# Reshaping a minibinder against peptidase A2A

Our target is peptidase A2A from Candidatus Dojkabacteria, possibly just one domain of it. The site consists mainly of beta strands, where exposed backbone lies among hydrophobic and charged side chains.

Here is the target: MQKYNAFTSKNTKGLVRELITPAFVRSGTNLGLPKEEMKAIRCNAVWDTGATNTVIDEKLAEQLKLKPVTKIPARGVNGDFITNVYWIDILLPNKVEVLSIKVTEGKLRDGTSLLIGMNIITLGDFSVTNADGKTCFSFRTPSCKEIDYVSEWEKRNEKVKAAEDRATIKAKRKQERKAKKKNLRRKKKK

And here is our starting minibinder, 63 residues long: NEFFVIVMTPKGPMSFWVEPTEEPDDDDDNLVYATLKYEDDDGEEQEVELMGLVADDENITVV

Predicted structure:
């Protein structure tokens, strides 16, 4: 059995508009900073499958006193601009830790300090379900099982058809046995 | 109870399972600590202090 660490976040009161979890962020381990500069700060992280890369809010970057390791072009409403890049560590709720990852600086909405993108999401299995109108968000690492709703439907349909075929064969065989029994009784009459 | 640690490197991610080194912090029952020791791509021994959440939010469950 493959081992993994997972978390599940359930909203028992309904659907959610954002997938948010706590996380801890600190300066990247690869920077080799003194221990006292490696303290993690708790934040709220939004998980966004529409983001290629992970983004740290500028206020959190300032709070951690992060120093840019490079700058890259970014696309905004009014064209390209330059944004900071940092090395950070991200500590997830399920005892999964992503060390020494590059993040870009951005302006995130109030209450959210980290935007977790596909570069982290693809490290595991990511699930959002909304049965009975209640959102259940779950993530596990490492990835260990493919979930394919089409294959699930096809396998179920094959089982139903196979059961119907067996019932048809059984009914036909029962009818044949009855016919043979009836013919045998007719032979015995003479 | 192990941590799963992913170290992002230029040659791609490296992954490790790490045992906790002590019980949750007395100041915060939801924090667990460990130490990762590993050999990097250049053959140098690295040591990293880890801190993780065990259970932090009433709506979040973990394994």
């Amino acid at each position: 059995m493959q081992k993994y660490n997972a978390f599940t976040s359930k909203n028992t009161k309904g659907l959610v508009r954002e997938l948010i979890t706590p996380a801890f962020v600190r300066s990247g381990t690869n920077l080799g900073l003194p221990k006292e500069e490696m303290k993690a700060i708790r934040c709220n992280a939004v998980w966004d499958t529409g983001a290629t890369n992970t983004v740290i809010d500028e206020k959190l970057a300032e709070q951690l006193k992060l120093k840019p390791v490079t700058k890259i072009p970014a696309r905004g409403v009014n064209g390209d601009f330059i944004t900071n890049v940092y090395w950070i560590d991200i500590l997830l709720p399920n005892k999964v830790e992503v060390l020494s990852i590059k993040v870009t600086e951005g302006k995130l909405r109030d209450g959210t300090s980290l935007l977790i993108g596909m570069n982290i999401i693809t490290l595991g299995d990511f699930s959002v379900t909304n049965a009975d109108g209640k959102t259940c968000f779950s993530f596990r690492t490492p990835s260990c099982k493919e979930i394919d709703y089409v294959s699930e439907w096809e396998k179920r349909n094959e089982k139903v058809k196979a059961a119907e075929d067996r019932a048809t064969i059984k009914a036909k065989r029962k009818q044949e046995r009855k016919a043979k029994k009836k013919n045998l009784r007719r032979k015995k009459k003479k | 109870n192990e941590f799963f640690v992913i170290v992002m490197t230029p040659k791609g991610p490296m992954s490790f399972w790490v045992e906790p080194t002590e019980e949750p912090d007395d100041d915060d029952d939801n924090l667990v600590y460990a130490t990762l020791k590993y050999e990097d791509d250049d053959g140098e021994e690295q040591e990293v202090e880890l801190m993780g959440l065990v259970a932090d939010d009433e709506n979040i469950t973990v394994v």

All the structures and binding effects we discuss are computed, and none has been measured.

At the start, the binder's first strand pairs with the target's backbone from Lys95 to Leu99. Its fourth strand lies against target Pro22, Phe24, Leu91 and Pro93, and its fifth pairs with target Ala6 and Thr8. Each mutant is made from the best design so far, and its changes carry forward only if it ranks higher.

## 1. Leu50 to Tyr, Val62 to Met

Binder Leu50, in the fourth strand, rests against target Glu97, while Val62, in the fifth, touches target Phe7 and Asn94. With tyrosine and methionine in their places, the mutant is predicted to bind worse.

Both keep those partners, and Met62 adds target Lys95, but binder Met51 loses target Phe24 and binder Asn1 loses its hydrogen bond. The larger side chains may disturb their neighbours, though we cannot separate their effects.

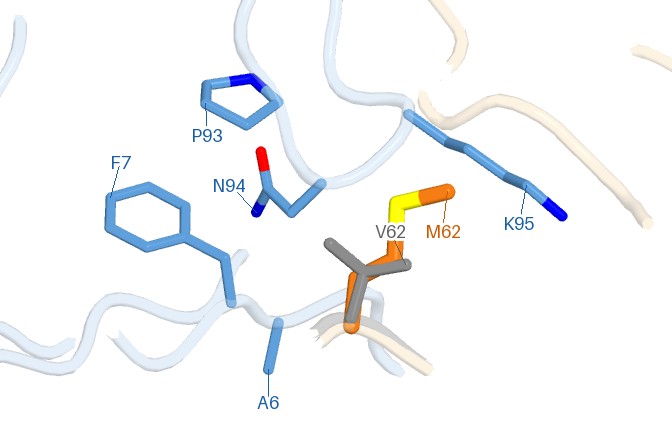
Binder Val62 to Met beside target Phe7, Asn94 and Lys95, with the old side chain gray, the new one orange and target residues blue. In every panel, a dashed line is a polar contact in that particular model; the discussion ignores those that don't recur across predictions.

## 2. Phe3 to Tyr, Val5 to Tyr

In the binder's first strand, Phe3 lies against target Lys95 and Glu97, and Val5 against target Leu99. Making both tyrosine gives a mutant that ranks lower.

Contact with target Glu97 passes from binder position 3 to position 5, and binder Val48 and Leu50 lose target Leu99 and Glu97, respectively. Perhaps a ring at position 5 crowds the fourth strand, but either change could be responsible.

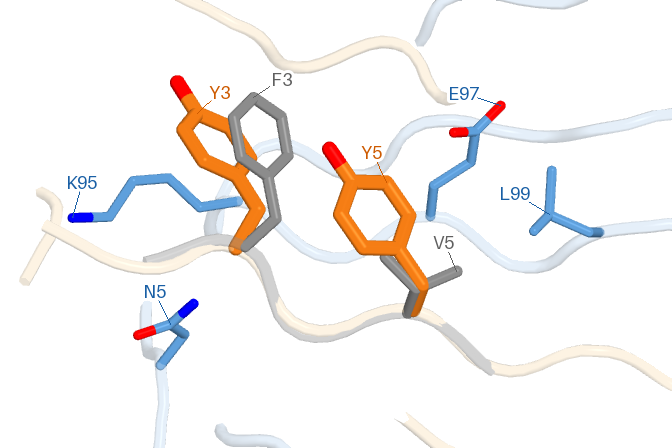
Binder Phe3 to Tyr and Val5 to Tyr, with target Asn5, Lys95, Glu97 and Leu99.

## 3. Phe3 to Asp, Ile6 to Phe

Binder Phe3, touching target Lys95 and Glu97, now becomes aspartate. Binder Ile6, which pairs with the backbone of target Glu97 and Leu99 and touches Leu123, becomes phenylalanine. This mutant ranks far lower.

No reliable binding arrangement emerges, so we have no new contacts to read. Repulsion from target Glu97 and crowding at position 6 are both plausible.

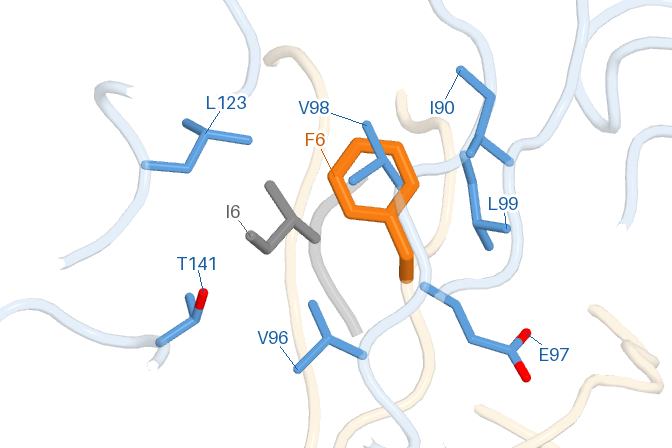
Binder Ile6 to Phe, overlaid on the earlier design's pose, with target Val96, Val98, Leu123 and Thr141.

## 4. Val5 to Leu

Binder Val5, which touches target Leu99, grows by one carbon to leucine. The change is predicted to destabilize the complex greatly.

Leu5 meets target Glu97 instead, and binder Val48 loses target Thr29 and Leu99, although contacts appear elsewhere. Valine branches right beside the backbone, a shape that suits strands. Moving the branch outward probably spoils the local fit.

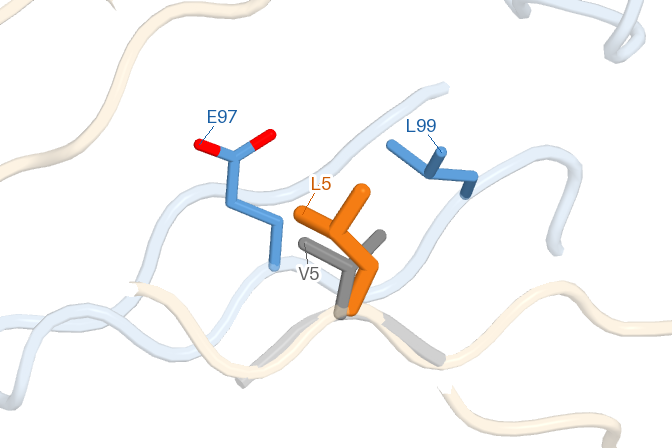
Binder Val5 to Leu, with target Glu97 and Leu99.

## 5. Leu53 to Met, Val63 to Phe

Binder Leu53, in the fourth strand, sits on target Pro22, Phe24 and Pro93, and the terminal Val63 pairs with target Ala6. With methionine and phenylalanine there, the mutant ranks about the same.

Met53 keeps leucine's partners, while Phe63 keeps the backbone pairing and leans on target Tyr4. These look like even hydrophobic trades, and neither is retained.

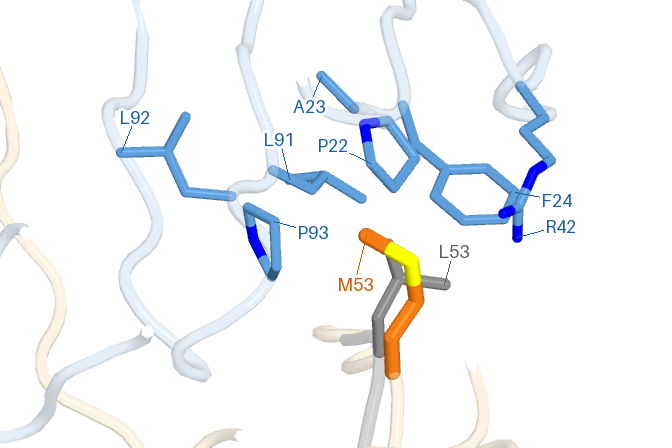
Binder Leu53 to Met, with target Pro22, Phe24 and Pro93.

## 6. Val7 to Gly, Asp56 to Ser

Binder Val7 touches target Leu99 from the first strand, while Asp56, in a binder loop, only grazes target Arg42. With glycine and serine, the mutant is predicted to bind far worse.

Ser56 remains marginal. Gly7 hardly reaches target Leu99, which binder Val48 also loses, despite new contacts with target Leu31 and Leu33. Glycine removes hydrophobic surface and tends to loosen strands, making it the likelier cause, though it is not tested alone.

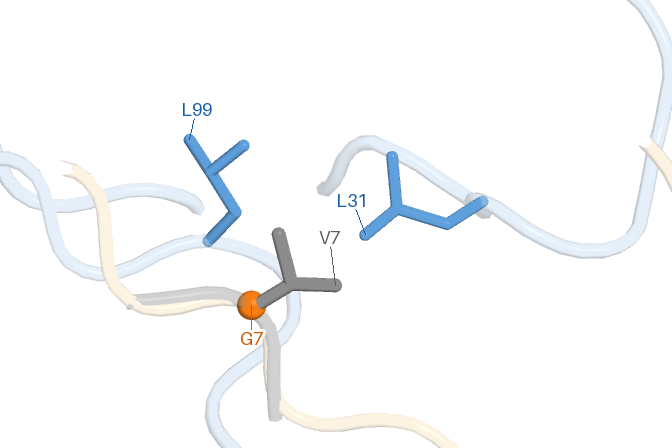
Binder Val7 to Gly, with target Leu31 and Leu99.

## 7. Val7 to Ile, Met8 to Thr

Binder Val7, on target Leu99, becomes isoleucine. Its neighbour Met8, which stretches across target Val98, Ser100 and Ile101, becomes threonine. Together they are predicted to destabilize the complex.

Ile7 still touches target Leu99. Thr8 hydrogen-bonds to the target's backbone at Leu99 and Ser100, but methionine's packing is gone. The new polar contacts may be too little compensation for a long hydrophobic side chain.

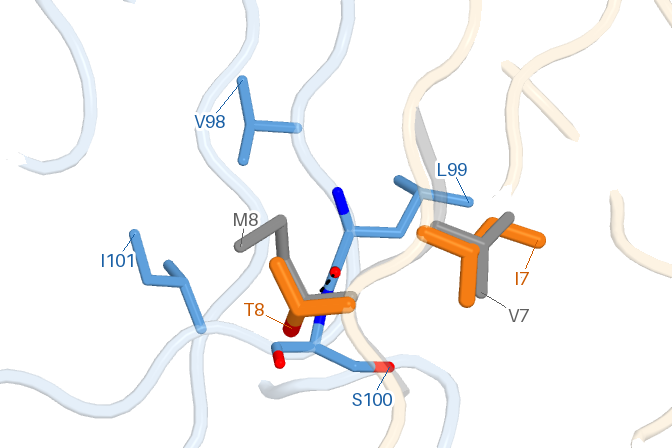
Binder Val7 to Ile and Met8 to Thr, with target Val98, Leu99, Ser100 and Ile101.

## 8. Met51 to Val

Binder Met51 reaches from the fourth strand to target Phe24 and Leu91. Shortened to valine, it gives a mutant predicted to bind about as well.

Val51 only brushes target Arg26, Leu91 and Glu97, and some packing disappears elsewhere. The contacts do not explain why this costs so little. Methionine stays.

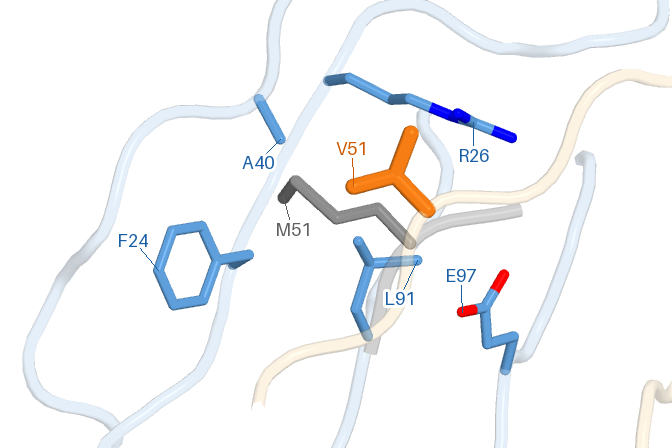
Binder Met51 to Val, with target Phe24, Arg26, Leu91 and Glu97.

## 9. Glu2 to Gln

In the binder's opening loop, Glu2 forms a salt bridge with target Lys3 and a backbone hydrogen bond to target Asn5. Changing it to glutamine leaves the ranking essentially unchanged.

Gln2 hydrogen-bonds to that lysine and keeps the backbone bond, so a neutral polar partner seems sufficient. Glutamate stays.

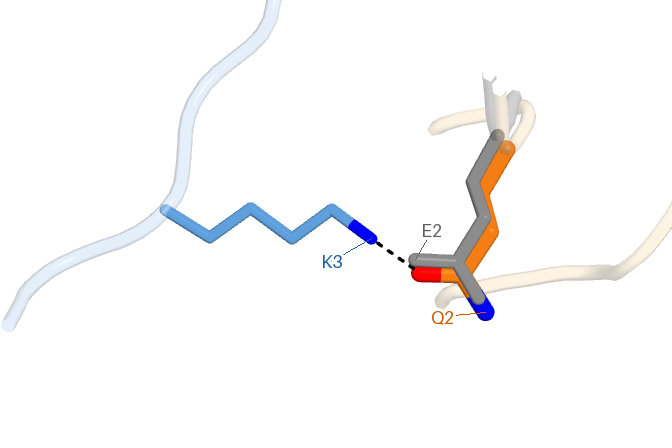
Binder Glu2 to Gln, with target Lys3.

## 10. Ser15 to Gly, Leu53 to Phe

Binder Ser15, in the second strand, has no lasting target contact, while Leu53 sits on target Pro22, Phe24 and Pro93. With glycine and phenylalanine, the mutant is predicted to bind better, and both changes carry forward.

Phe53 keeps those partners, adds target Ala23, Leu91 and Leu92, and pairs with the backbone of target Lys95. The ring probably fills this hydrophobic patch more completely, although Gly15 could contribute indirectly.

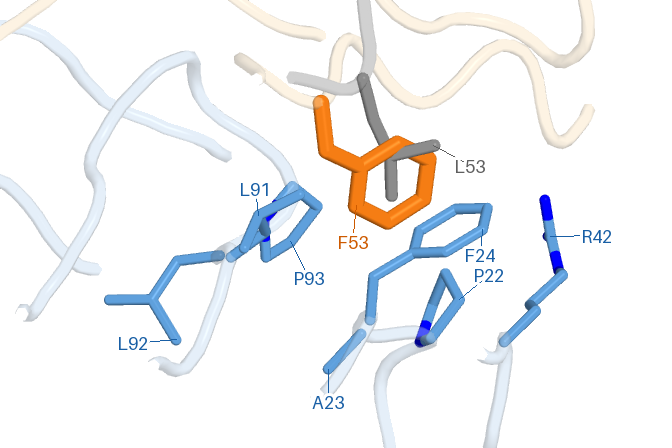
Binder Leu53 to Phe, with target Pro22, Ala23, Phe24, Leu91, Leu92 and Pro93.

## 11. Trp17 to Tyr, Phe53 to Trp

Binder Trp17, in the second strand, covers target Lys3, Tyr4, Asn5 and Pro142. It becomes tyrosine, while Phe53, on the patch we just saw, becomes tryptophan. The mutant ranks lower than the best design so far.

Tyr17 holds only target Lys3, through packing and a hydrogen bond. Trp53 loses target Leu91 despite its size. Reduced coverage at either position could account for the result.

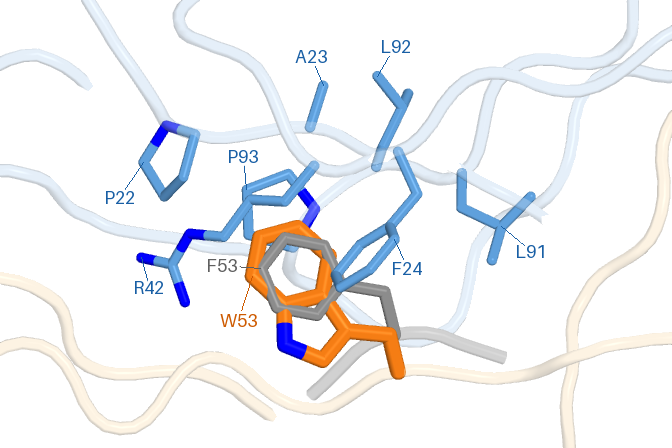
Binder Phe53 to Trp, with target Pro22, Phe24, Leu91 and Pro93.

## 12. Phe3 to Val, Glu22 to Ser

By now binder Phe3 only skims target Asn5 and Lys95, and binder Glu22, in a loop, makes no consistent target contact. Valine and serine here are predicted to stabilize the complex, so both are kept.

Neither new residue engages the target any further, but binder Met51 regains target Leu91. Valine's preference for strands might help, though the contacts offer little explanation and cannot single out either change.

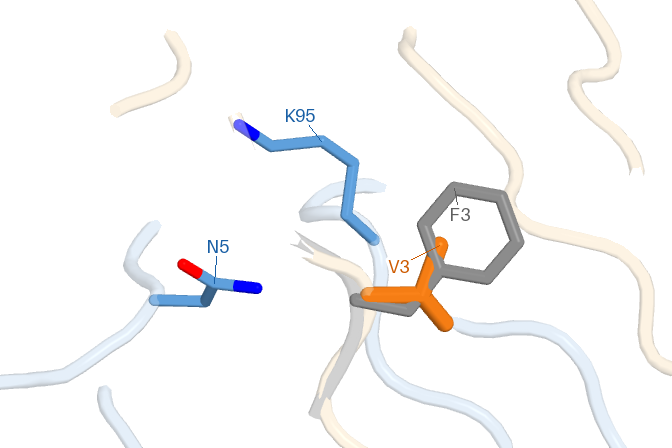
Binder Phe3 to Val, with target Asn5 and Lys95.

## 13. Glu2 to Lys

Binder Glu2 still has its salt bridge to target Lys3 and its backbone bond to target Asn5. With lysine reversing the charge, the mutant is predicted to bind worse.

Both interactions vanish, like charges sit close together, and binder Phe53 loses target Pro22 and Ala23. Since glutamine is tolerated, repulsion or lost hydrogen bonding probably matters more than the missing negative charge.

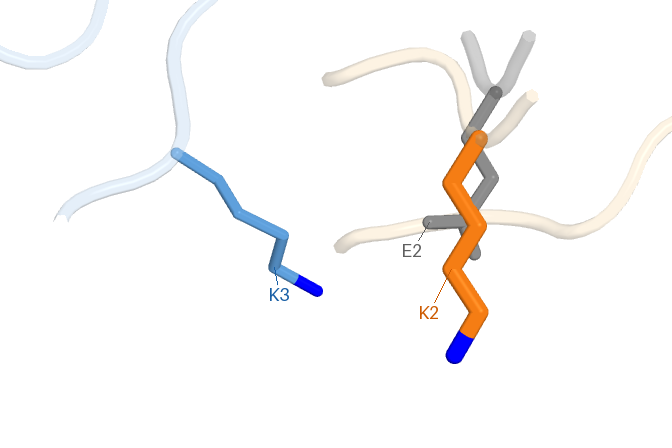
Binder Glu2 to Lys, with target Lys3.

## 14. Phe4 to Asp, Val63 to Arg

Binder Phe4, in the first strand, pairs with target Lys95 and Glu97 and touches Thr141 and Pro142. Binder Val63 pairs with target Ala6. With aspartate and arginine replacing them, the mutant ranks far lower.

The binder can no longer be placed with confidence. Both changes put charges on hydrophobic strand positions, and either might undermine the pairing.

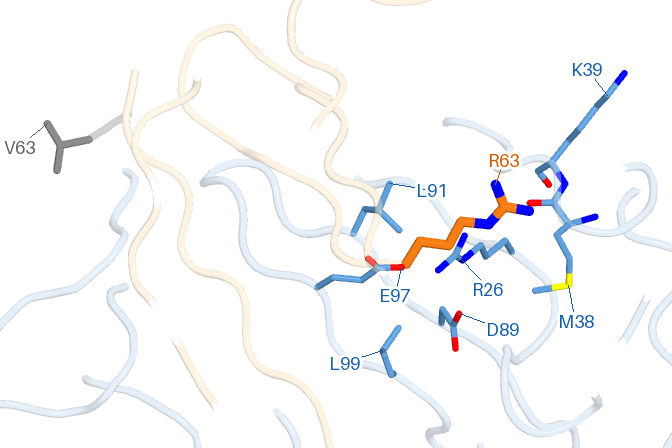
Binder Val63 to Arg, overlaid on the earlier design's pose, with target Arg26, Asp89, Leu91 and Glu97.

## 15. Asn1 to Asp

The binder's first residue, Asn1, is only in glancing contact with target Lys95 at this stage. With aspartate there, the mutant is predicted to bind about equally well.

Asp1 remains peripheral and forms no salt bridge, perhaps because the chain end is mobile. Asparagine stays.

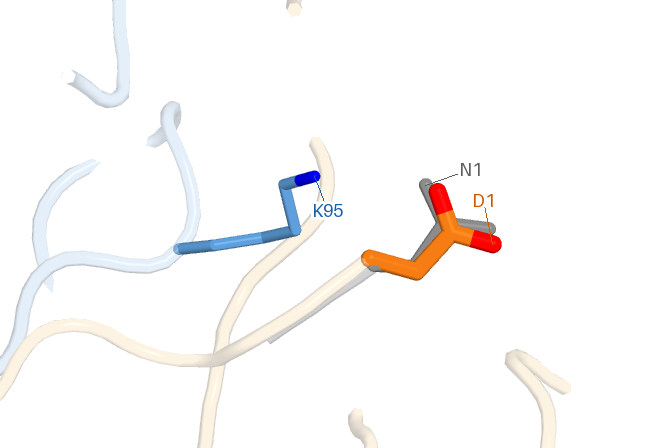
Binder Asn1 to Asp, with target Lys95.

## 16. Val5 to Ile

We return to binder Val5, on target Leu99, which now becomes isoleucine. The mutant ranks about level with the best design so far, so valine remains.

Ile5 keeps the contact with Leu99 that leucine loses. Isoleucine and leucine are the same size, but only isoleucine branches where valine does, suggesting that shape is what matters here.

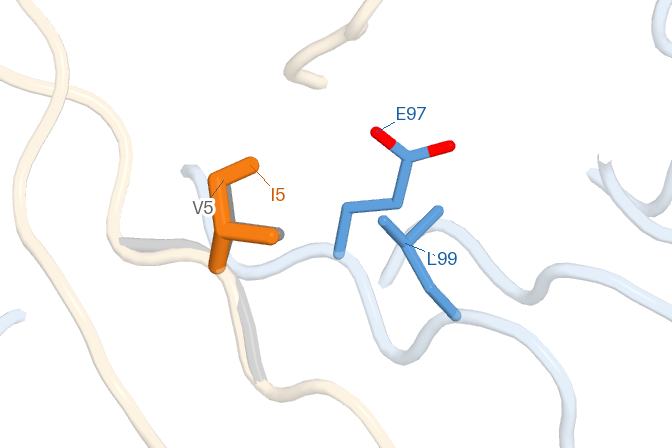
Binder Val5 to Ile, with target Glu97 and Leu99.

## 17. Leu50 to Ala

Binder Leu50 now rests against target Leu99. Trimming it to alanine is predicted to stabilize the complex, and the change carries forward.

Ala50 scarcely reaches target Arg26 and Glu97, while binder Asp57 gains contact with target Pro22. A smaller side chain may let the fourth strand and the following loop settle, which also fits the lower rank of the mutant containing Tyr50.

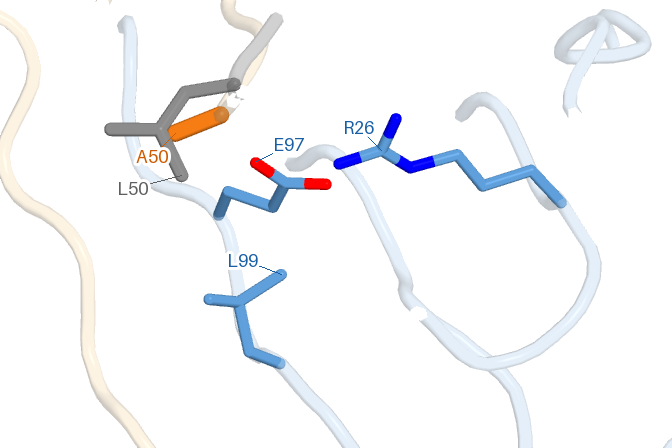
Binder Leu50 to Ala, with target Arg26, Glu97 and Leu99.

## 18. Asn1 to Asp, Phe53 to Ile

Binder Asn1, whose backbone again hydrogen-bonds to target Lys95, becomes aspartate. Binder Phe53, spanning target Pro22 through Phe24 and Leu91 through Pro93, becomes isoleucine. The mutant is predicted to bind far worse.

Asp1 loses that bond, and Ile53 gives up target Pro22, Ala23 and Leu91. Because Asp1 alone makes little difference in an earlier design, losing the ring is probably the main cause.

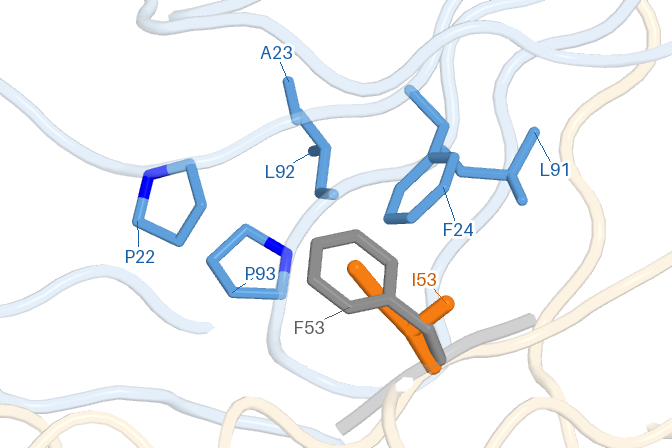
Binder Phe53 to Ile, with target Pro22, Ala23, Phe24, Leu91, Leu92 and Pro93.

## What this target wants

The best design overall is mutant 17, which ranks far higher than the start. It carries Phe3 to Val, Ser15 to Gly, Glu22 to Ser, Leu50 to Ala and Leu53 to Phe.

Here is its sequence: NEVFVIVMTPKGPMGFWVEPTSEPDDDDDNLVYATLKYEDDDGEEQEVEAMGFVADDENITVV

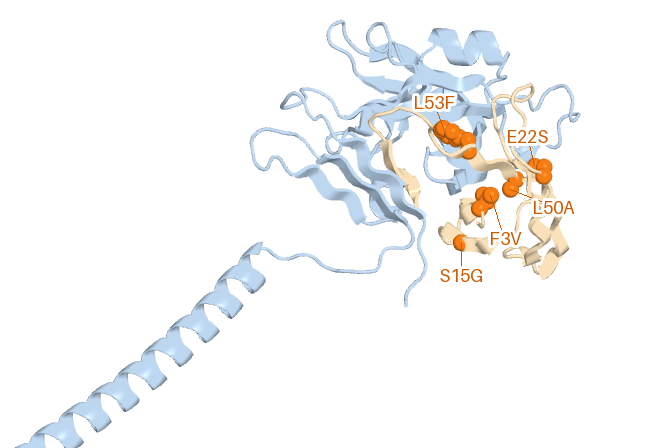
The whole final complex, with the target pale blue, the binder pale orange and side chains that differ from the start as orange spheres.

The predictions favor a binder that pairs with the target's strands and supports that pairing with hydrophobic packing. Binder Phe4, Ile6 and Met8 bond to the backbone of target Lys95, Glu97 and Leu99, while binder Asn59, Thr61 and Val63 do the same with target Lys10, Thr8 and Ala6.

Among side chains, they favor valine or isoleucine at binder position 5, against target Leu99, a small residue at 50, and glutamate or glutamine at 2, facing target Lys3. With less certainty, because the changes come in pairs, they favor phenylalanine at binder position 53, on the patch around target Phe24 and Leu91, along with a branched hydrophobic residue at 7, a long one at 8 and tryptophan at 17. Binder positions 1 and 51 appear more forgiving.

They argue against a positive charge beside target Lys3 and against leucine at binder position 5. Charges at the hydrophobic positions of the pairing strands, glycine at 7, and isoleucine or tryptophan in place of Phe53 all appear in lower-ranked mutants and are probably best avoided.